Researcher: The target is the TrpR-like protein YerC/YecD from Eubacteriales: MTKQPDERKALLFSAVLSLKTPEECENFFCDLCTKTELREMTKRLWAAKLILEGKKYSEIVEETGLSTATITRVNGSLRDGSEGYMTVLSRILKNTEEGK

The starting nanobody, numbered sequentially like the target, is: QVQLQESGGGTVQPGGSLKLSCSAAPEYADYILYAGWFRQAPGQEREFVAGITKKRGSTYYADSVKGRFTISRDNAMNAVYLQMNSVKAEDTAVYYCAAIMPTPDDDSGNVRIYWGQGTQVTVSS

Modelled complex:
């Protein structure tokens, strides 16, 4: 007999994959998360973006309000994690050709 | 300083094929965690084309190029390739190589994205 899959995780991923617009994303995550939970998720993703752009930790703290410990954890996920940040952010990052 | 060298750009007829290459100095090859290709046409924002991860070897493609383009790499990520088949006029753009790796001059091991200089691909009859 095989283990039953984690149906709760599968439902969450299916729900996220069904979202089509920023409005749908906002409505779904605002219902699913507390304001604090959503804020922290957005800060962590923003920090991952800033790390990839080469920003200093002091700049990342200033922009996000995250602790350096949290920023270090985000960097660890970029370096040694499940490649989720790299996959998603590489798709959506927009950089200038001249490196400004 | 990390330098990425693109090559293989040029002019190709619609329906034709072209292969782009991107390489990094050998001392960086084992540190590249992700490599990819982006493009920018005149008057457009830069867009993702294709990417490949080191750890899982997973490949990702923009919808506009699926089935026509193939990203590949050598075993050490020293070189990354974009095989472009069945090219269309809308594929005309400057193509940029990108790599994500730890910063070589930094004691923290922070990762960063690095960009190549770009290579022109022009699809014209």
């Amino acid at each position: 007999m095989t283990k039953q899959p984690d149906e709760r995780k599968a439902l969450l991923f299916s729900a996220v994959l069904s979202l089509k617009t920023p409005e749908e994303c906002e409505n779904f995550f605002c219902d699913l998360c507390t304001k604090t939970e959503l804020r922290e998720m957005t800060k962590r993703l923003w920090a991952a973006k800033l790390i990839l752009e080469g920003k200093k930790y002091s700049e990342i703290v200033e922009e996000t309000g995250l602790s350096t410990a949290t920023i270090t954890r985000v960097n660890g996920s970029l370096r040694d994690g499940s490649e989720g940040y790299m996959t998603v952010l590489s798709r959506i990052l927009k950089n200038t050709e001249e490196g400004k | 300083q990390v330098q990425l060298q693109e090559s293989g750009g040029g002019t190709v007829q619609p329906g034709g094929s072209l292969k782009l290459s991107c390489s990094a100095a050998p001392e960086y090859a084992d540190y590249i965690l992700y490599a990819g290709w982006f493009r920018q046409a005149p008057g457009q924002e830069r867009e993702f084309v294709a990417g490949i991860t080191k750890k899982r070897g997973s490949t990702y493609y923009a919808d506009s190029v699926k089935g026509r383009f193939t990203i590949s790499r050598d075993n050490a990520m020293n070189a990354v390739y974009l095989q472009m088949n069945s090219v269309k006029a809308e594929d005309t753009a400057v193509y940029y190589c990108a790599a994500i790796m730890p910063t070589p001059d930094d004691d923290s091991g922070n990762v960063r994205i690095y960009w190549g200089q770009g290579t022109q691909v022009t699809v014209s009859s």

Modeller: All structures and effects on binding here are computed predictions, not laboratory measurements.

Researcher: Binder Y60 in CDR2 rests against target T87 and R91. Does Y60N make this a better binder?

Modeller: No, it's predicted to be about the same, so the starting design remains the reference. Asparagine keeps only target R91, but a new hydrogen bond from binder K54's backbone to target E83 may compensate.

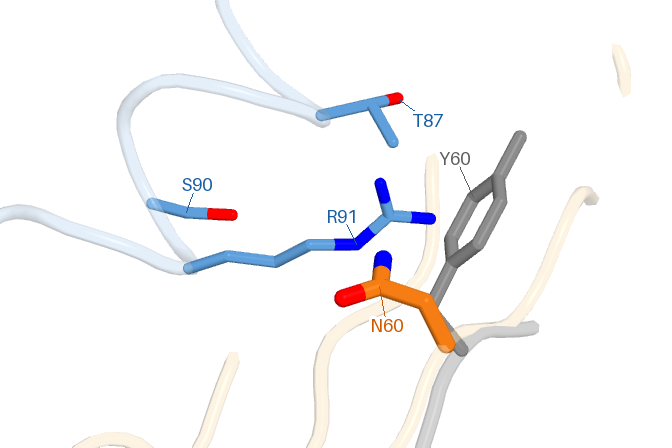
Y60N beside target T87, S90 and R91, with the old side chain gray, the new one orange and target residues blue. Each close-up shows one of several predicted models, with close polar atoms joined by dashes; the text counts only contacts that most of the models share.

Researcher: Binder K55 and R56 hydrogen-bond to the target's G81–E83 loop, R56 also forming a salt bridge with E83. In CDR3, G109's backbone bonds to target R79. Do K55I, R56H and G109L improve binding?

Modeller: No, predicted binding is worse. The salt bridge and the bonds to target G81 and S82 disappear, while L109 touches target R79 and bonds to N75 instead. A looser hold on the loop may be responsible, though no substitution is isolated.

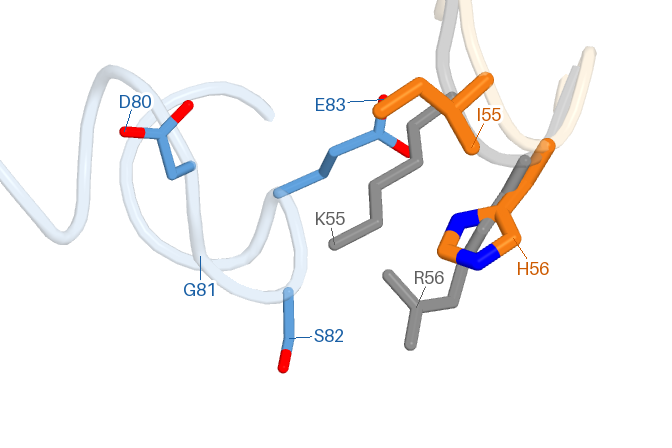
R56H and K55I beside target D80 through E83.

Researcher: In CDR1, L33 touches target R79 and M86, while Y34 touches target M86 and hydrogen-bonds to S90. What happens with L33T and Y34K?

Modeller: Predicted binding deteriorates sharply, and the binder cannot be placed reliably. Two more polar side chains may cover the hydrophobic target M86 poorly.

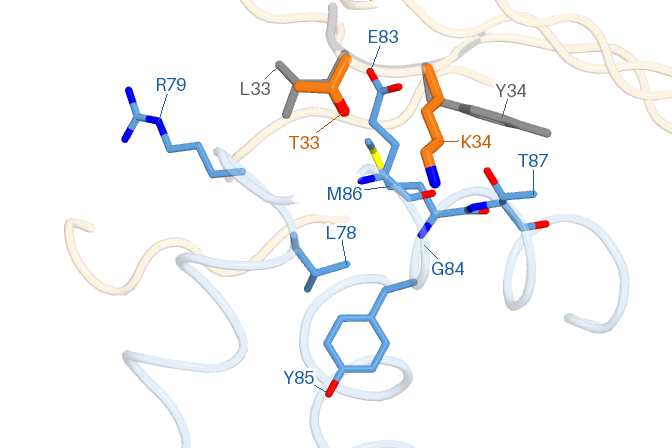
Y34K and L33T laid onto the reference pose, near target R79 and M86.

Researcher: Binder K55 bonds to target G81 and E83. Does K55R make a better binder?

Modeller: No, it's much the same in the prediction. Arginine keeps those bonds and also reaches the backbone of target D80, apparently for little benefit. The reference stays.

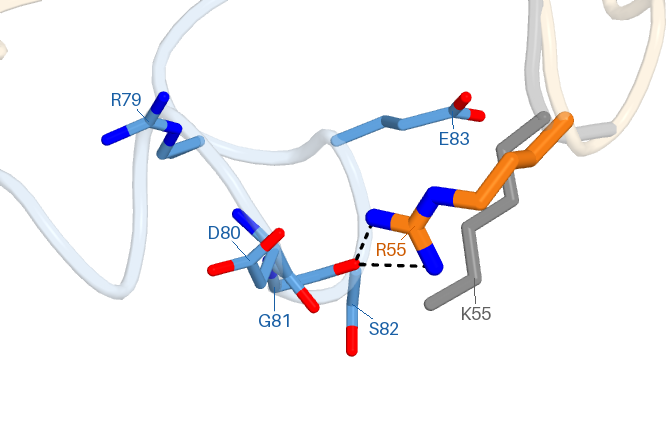
K55R beside target D80, G81 and E83.

Researcher: Binder L33 and G109 both meet target R79, and Y60 lies on target T87 and R91. Do L33F, Y60F and G109L improve binding?

Modeller: No, predicted binding is far worse, with no dependable pose. Added bulk around target R79 could cause crowding, but that is a guess.

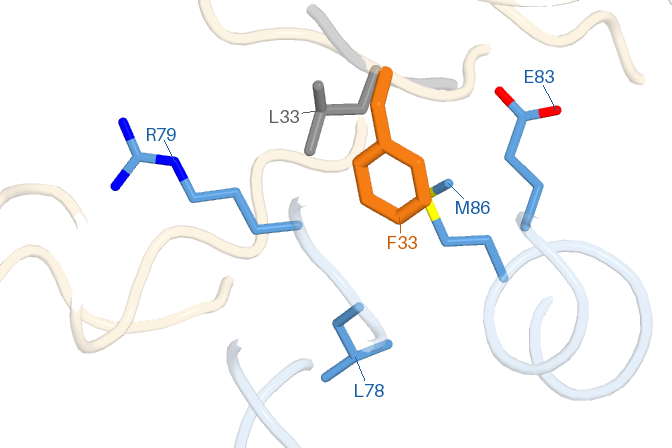
L33F laid onto the reference pose, near target R79 and M86.

Researcher: In CDR3, N110 touches target N75 and hydrogen-bonds to Y57, while binder D106 has no steady contact. What happens with N110L and D106S, plus Y60F over target T87 and R91?

Modeller: Predicted binding improves, and this candidate becomes the reference. L110 gives up the hydrogen bond but touches target I51 as well as Y57 and N75, and binder S108 settles against target Y57. F60 keeps tyrosine's partners, and S106 stays free. Leucine plausibly suits this partly hydrophobic patch, though the credit belongs to the set.

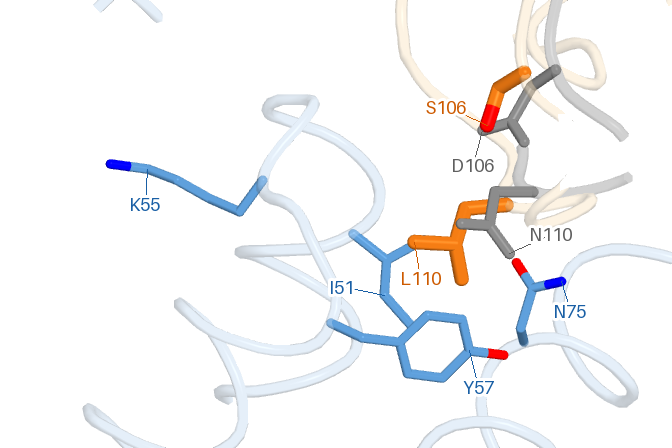
N110L and D106S, with target I51, Y57 and N75.

Researcher: Binder I113 lies against target L52, their backbones hydrogen-bonded. With L33 on target R79 and M86, and S108 on target Y57, do L33N, S108R and I113D make a better binder?

Modeller: No, a far worse one in the prediction, without a trustworthy pose. Putting polar or charged groups against target M86 and L52 may be costly.

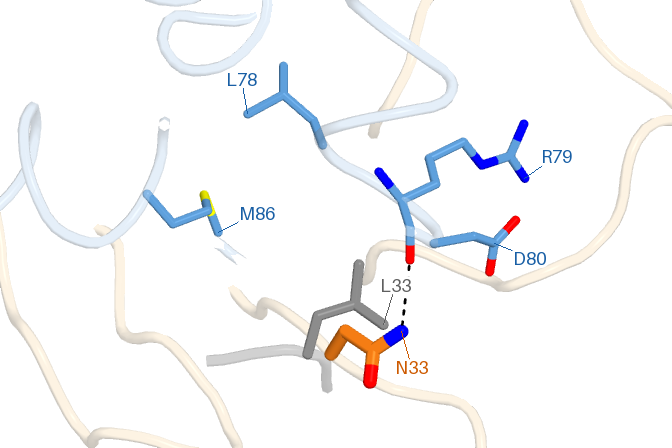
L33N beside target R79 and M86.

Researcher: Binder F60 touches target T87 and R91, I100 touches target L52 and M86, and G109's backbone bonds to target N75 and R79. Do F60W, I100W and G109Y improve binding?

Modeller: No, modelled binding is far worse, and the pose shifts. W60 moves to target M86 and S90, W100 keeps its partners, and Y109 loses the bond to target R79. Binder L33 and Y34 lose target M86 and S90 respectively. The larger rings probably cannot all fit.

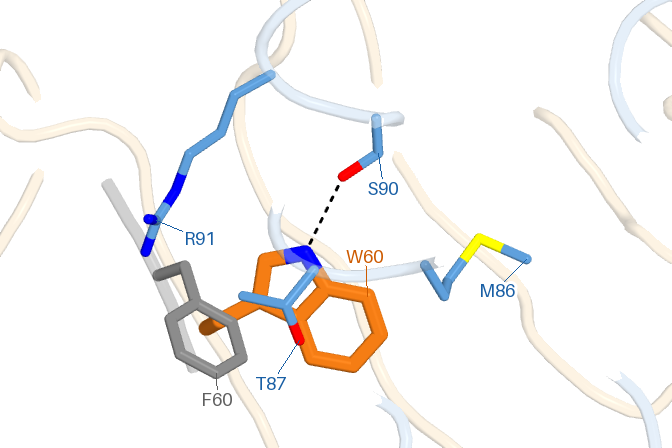
F60W beside target M86, T87, S90 and R91.

Researcher: What happens with L33R alone, replacing the leucine on target R79 and M86?

Modeller: Predicted binding stays level, and the reference stands. Arginine keeps both contacts, bonds to target R79's backbone and forms a salt bridge with D80. Repulsion from R79, and the loss of binder G109's bond to it, may cancel the gains.

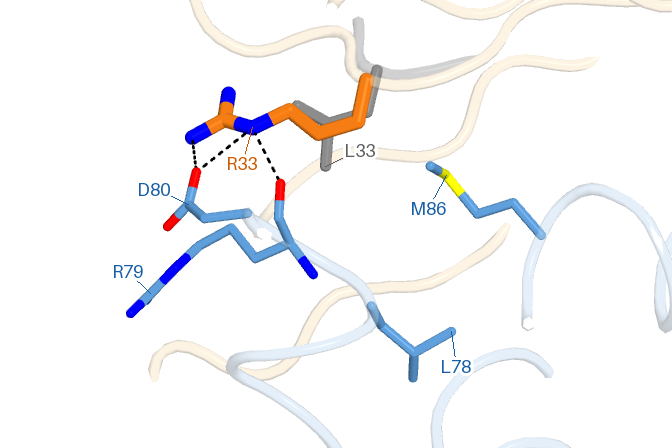
L33R beside target R79, D80 and M86.

Researcher: Binder R112 touches target L52 and G54, next to I113 on target L52. Do R112Y and I113R, with L33F at target R79 and M86, make a better binder?

Modeller: No, it's predicted to be far worse. No reliable pose emerges, so contacts cannot tell us which substitution hurts.

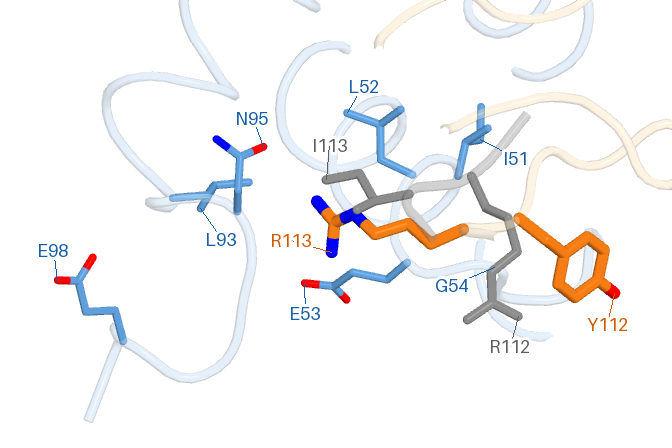
R112Y and I113R near target I51, L52 and G54.

Researcher: Binder V111 nestles against target L78 and R79, its backbone bonded to N75. Does V111F improve binding, together with Y34D at target M86 and S90 and I113Y at target L52?

Modeller: No, predicted binding is much worse, and the binder's placement is uncertain. The rings may be too large for these sites, and aspartate may be unsuitable beside methionine.

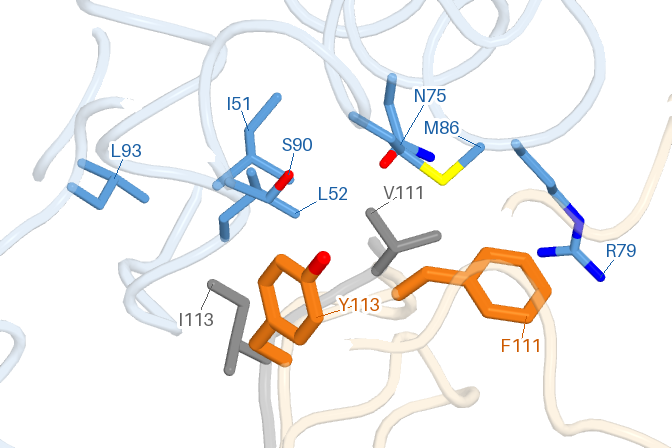
V111F and I113Y laid onto the reference pose, near target L52, N75 and R79.

Researcher: Binder T53 hydrogen-bonds to target E83, and L110 touches target I51, Y57 and N75. What happens with T53H and L110P?

Modeller: Binding is expected to deteriorate greatly, with no convincing pose. Proline could distort CDR3, or histidine could fit poorly against target E83.

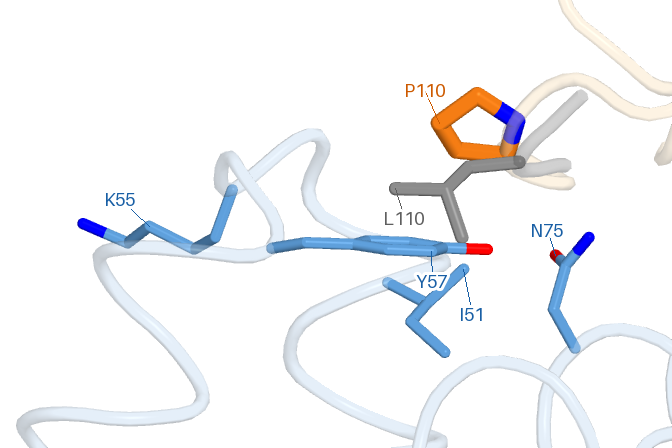
L110P beside target I51, Y57 and N75.

Researcher: Binder Y34 touches target M86 and S90, hydrogen-bonding to the latter. Does Y34L make a better binder?

Modeller: Yes, it's predicted to, and this candidate is the new reference. Leucine keeps only target M86, but binder F60 now reaches target S90, and binder R112 trades its contact with target L52 for bonds to the backbones of I51 and G54. A smaller hydrophobic residue may let the rest of the interface settle better.

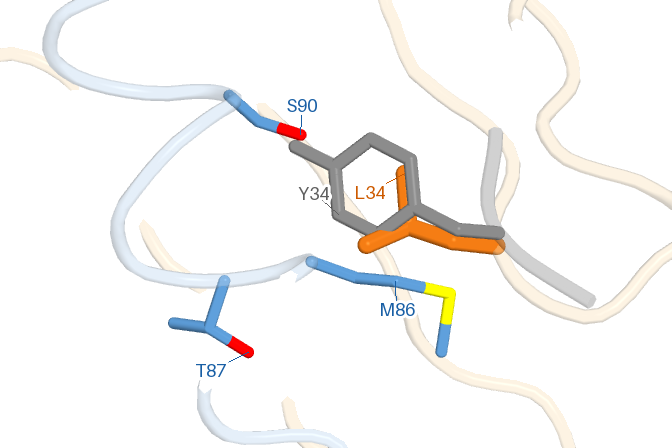
Y34L beside target M86, T87 and S90.

Researcher: Binder F60 now covers target T87, S90 and R91. Does restoring tyrosine with F60Y improve binding?

Modeller: No, predicted binding is far worse. Tyrosine hydrogen-bonds to target T87 but leaves S90 and R91. Binder K55 and R56 lose some contact with target E83, and R112 loses its bond to target I51. Accommodating the hydroxyl may displace the ring. Since tyrosine and asparagine are comparable in the starting design, this large penalty may depend on the surrounding substitutions.

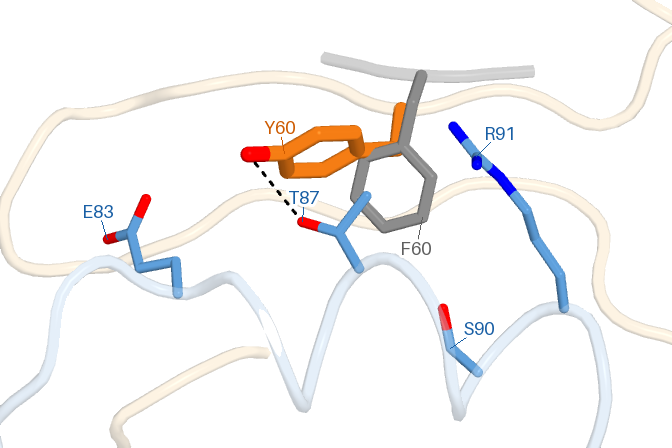
F60Y beside target T87, S90 and R91.

Researcher: What happens with V111P, where valine touches target L78 and R79 and bonds to N75?

Modeller: Predicted binding deteriorates. Proline touches target I51, L78 and R79, but binder positions 111 and 109 both lose their bonds to target N75. Framework contacts with target S90 and K94 also go. Proline's lack of a backbone NH is a likely cause.

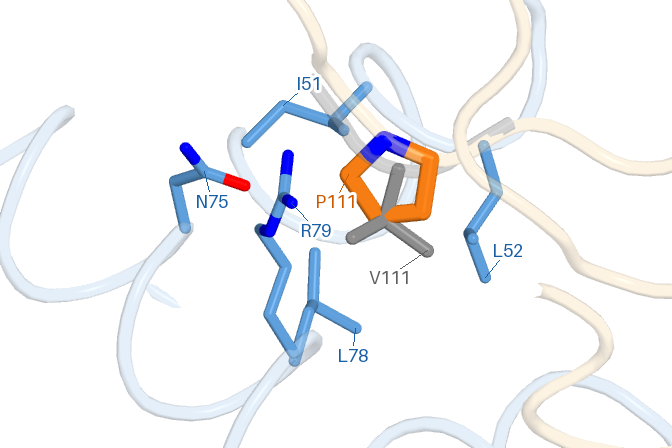
V111P beside target I51, N75, L78 and R79.

Researcher: Binder L33 meets target R79 and M86, K54 grazes target E83, and S108 leans on target Y57. Do L33K, K54W and S108G make a better binder?

Modeller: No, a worse one by prediction. K33 gains a salt bridge to target D80 but sits near positive R79, W54 remains peripheral, and G108 scarcely reaches target Y57. Binder R46 and D107 gain contacts, while F38 loses target S90 and R112 its bond to target G54. These mixed changes give no clear cause.

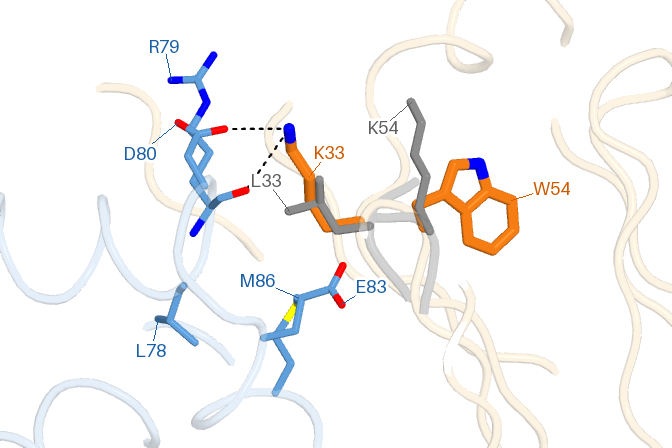
L33K and K54W near target R79, D80, E83 and M86.

Researcher: Binder L110 touches target I51, Y57 and N75, and I113 rests on target L52. Do L110I and I113M, with that same L33K, improve binding?

Modeller: No, computed binding is worse, despite salt bridges from binder K33 and E45 to target D80 and K94. I110 loses target N75, and M113 keeps only the backbone bond to target L52. Side-chain fit may matter more here than extra charge pairs.

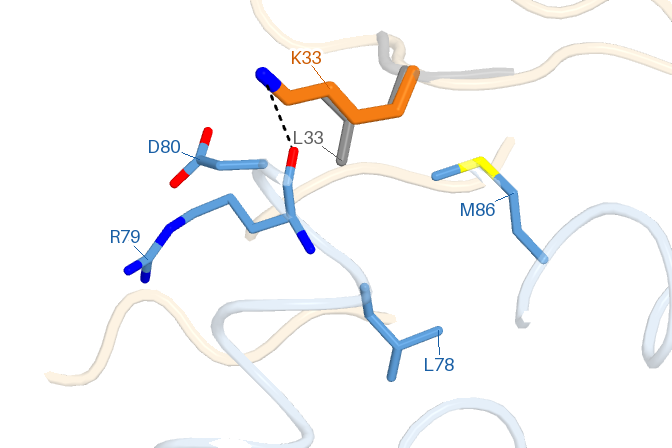
L33K beside target R79, D80 and M86.

Researcher: Neither Y31 in CDR1 nor T103 in CDR3 steadily contacts the target. What happens with Y31R and T103D?

Modeller: Predicted binding improves, making this candidate the reference. Neither new residue makes a lasting target contact, although binder K54's backbone gains a bond to target E83. An indirect effect on loop shape is possible, but the contacts don't establish why.

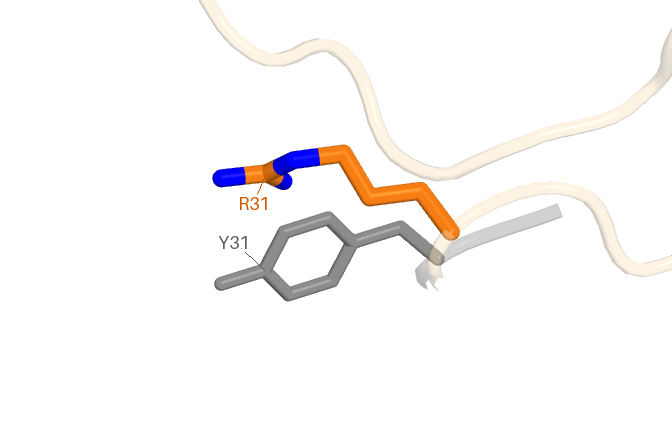
Y31R, with no target residue close enough to draw.

Researcher: Which design is best overall?

Modeller: The one carrying Y31R, Y34L, Y60F, T103D, D106S and N110L, predicted to bind far better than the start, with a confidently modelled interface: QVQLQESGGGTVQPGGSLKLSCSAAPEYADRILLAGWFRQAPGQEREFVAGITKKRGSTFYADSVKGRFTISRDNAMNAVYLQMNSVKAEDTAVYYCAAIMPDPDSDSGLVRIYWGQGTQVTVSS

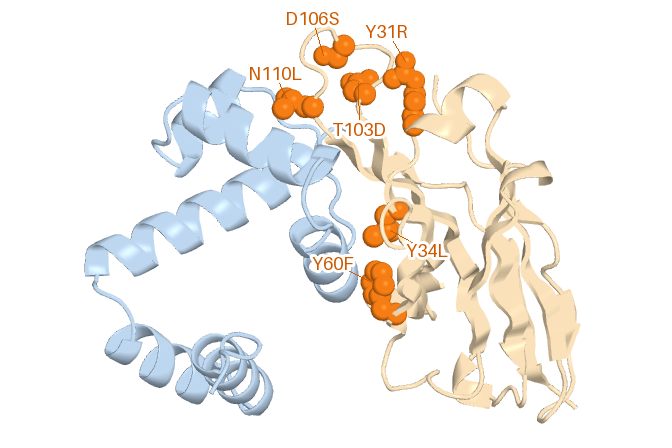
The whole final complex, with the target pale blue, the binder pale orange and side chains that differ from the start as orange spheres.

Researcher: What does this target want from a binder?

Modeller: The predictions favor well-fitted hydrophobic side chains. The clearest evidence is for binder L34 on target M86 and F60 across target T87, S90 and R91. Combined substitutions also suggest leucine at binder 110 against target I51 and Y57, valine at 111 against target L78 and R79, and isoleucines at 100 and 113 against target L52. Binder position 33 accepts leucine or arginine, both able to cover target R79 and M86.

Around these, the predictions favor keeping the hydrogen bonds from binder T53, K55 and R56 to the target's D80–E83 loop, and from the CDR3 backbone to target N75 and L52. They disfavor proline at binder 111, tyrosine at 60 in the improved design, and combinations that put bulky rings or short polar groups into the hydrophobic contacts. An added salt bridge or hydrogen bond does not by itself ensure better predicted binding.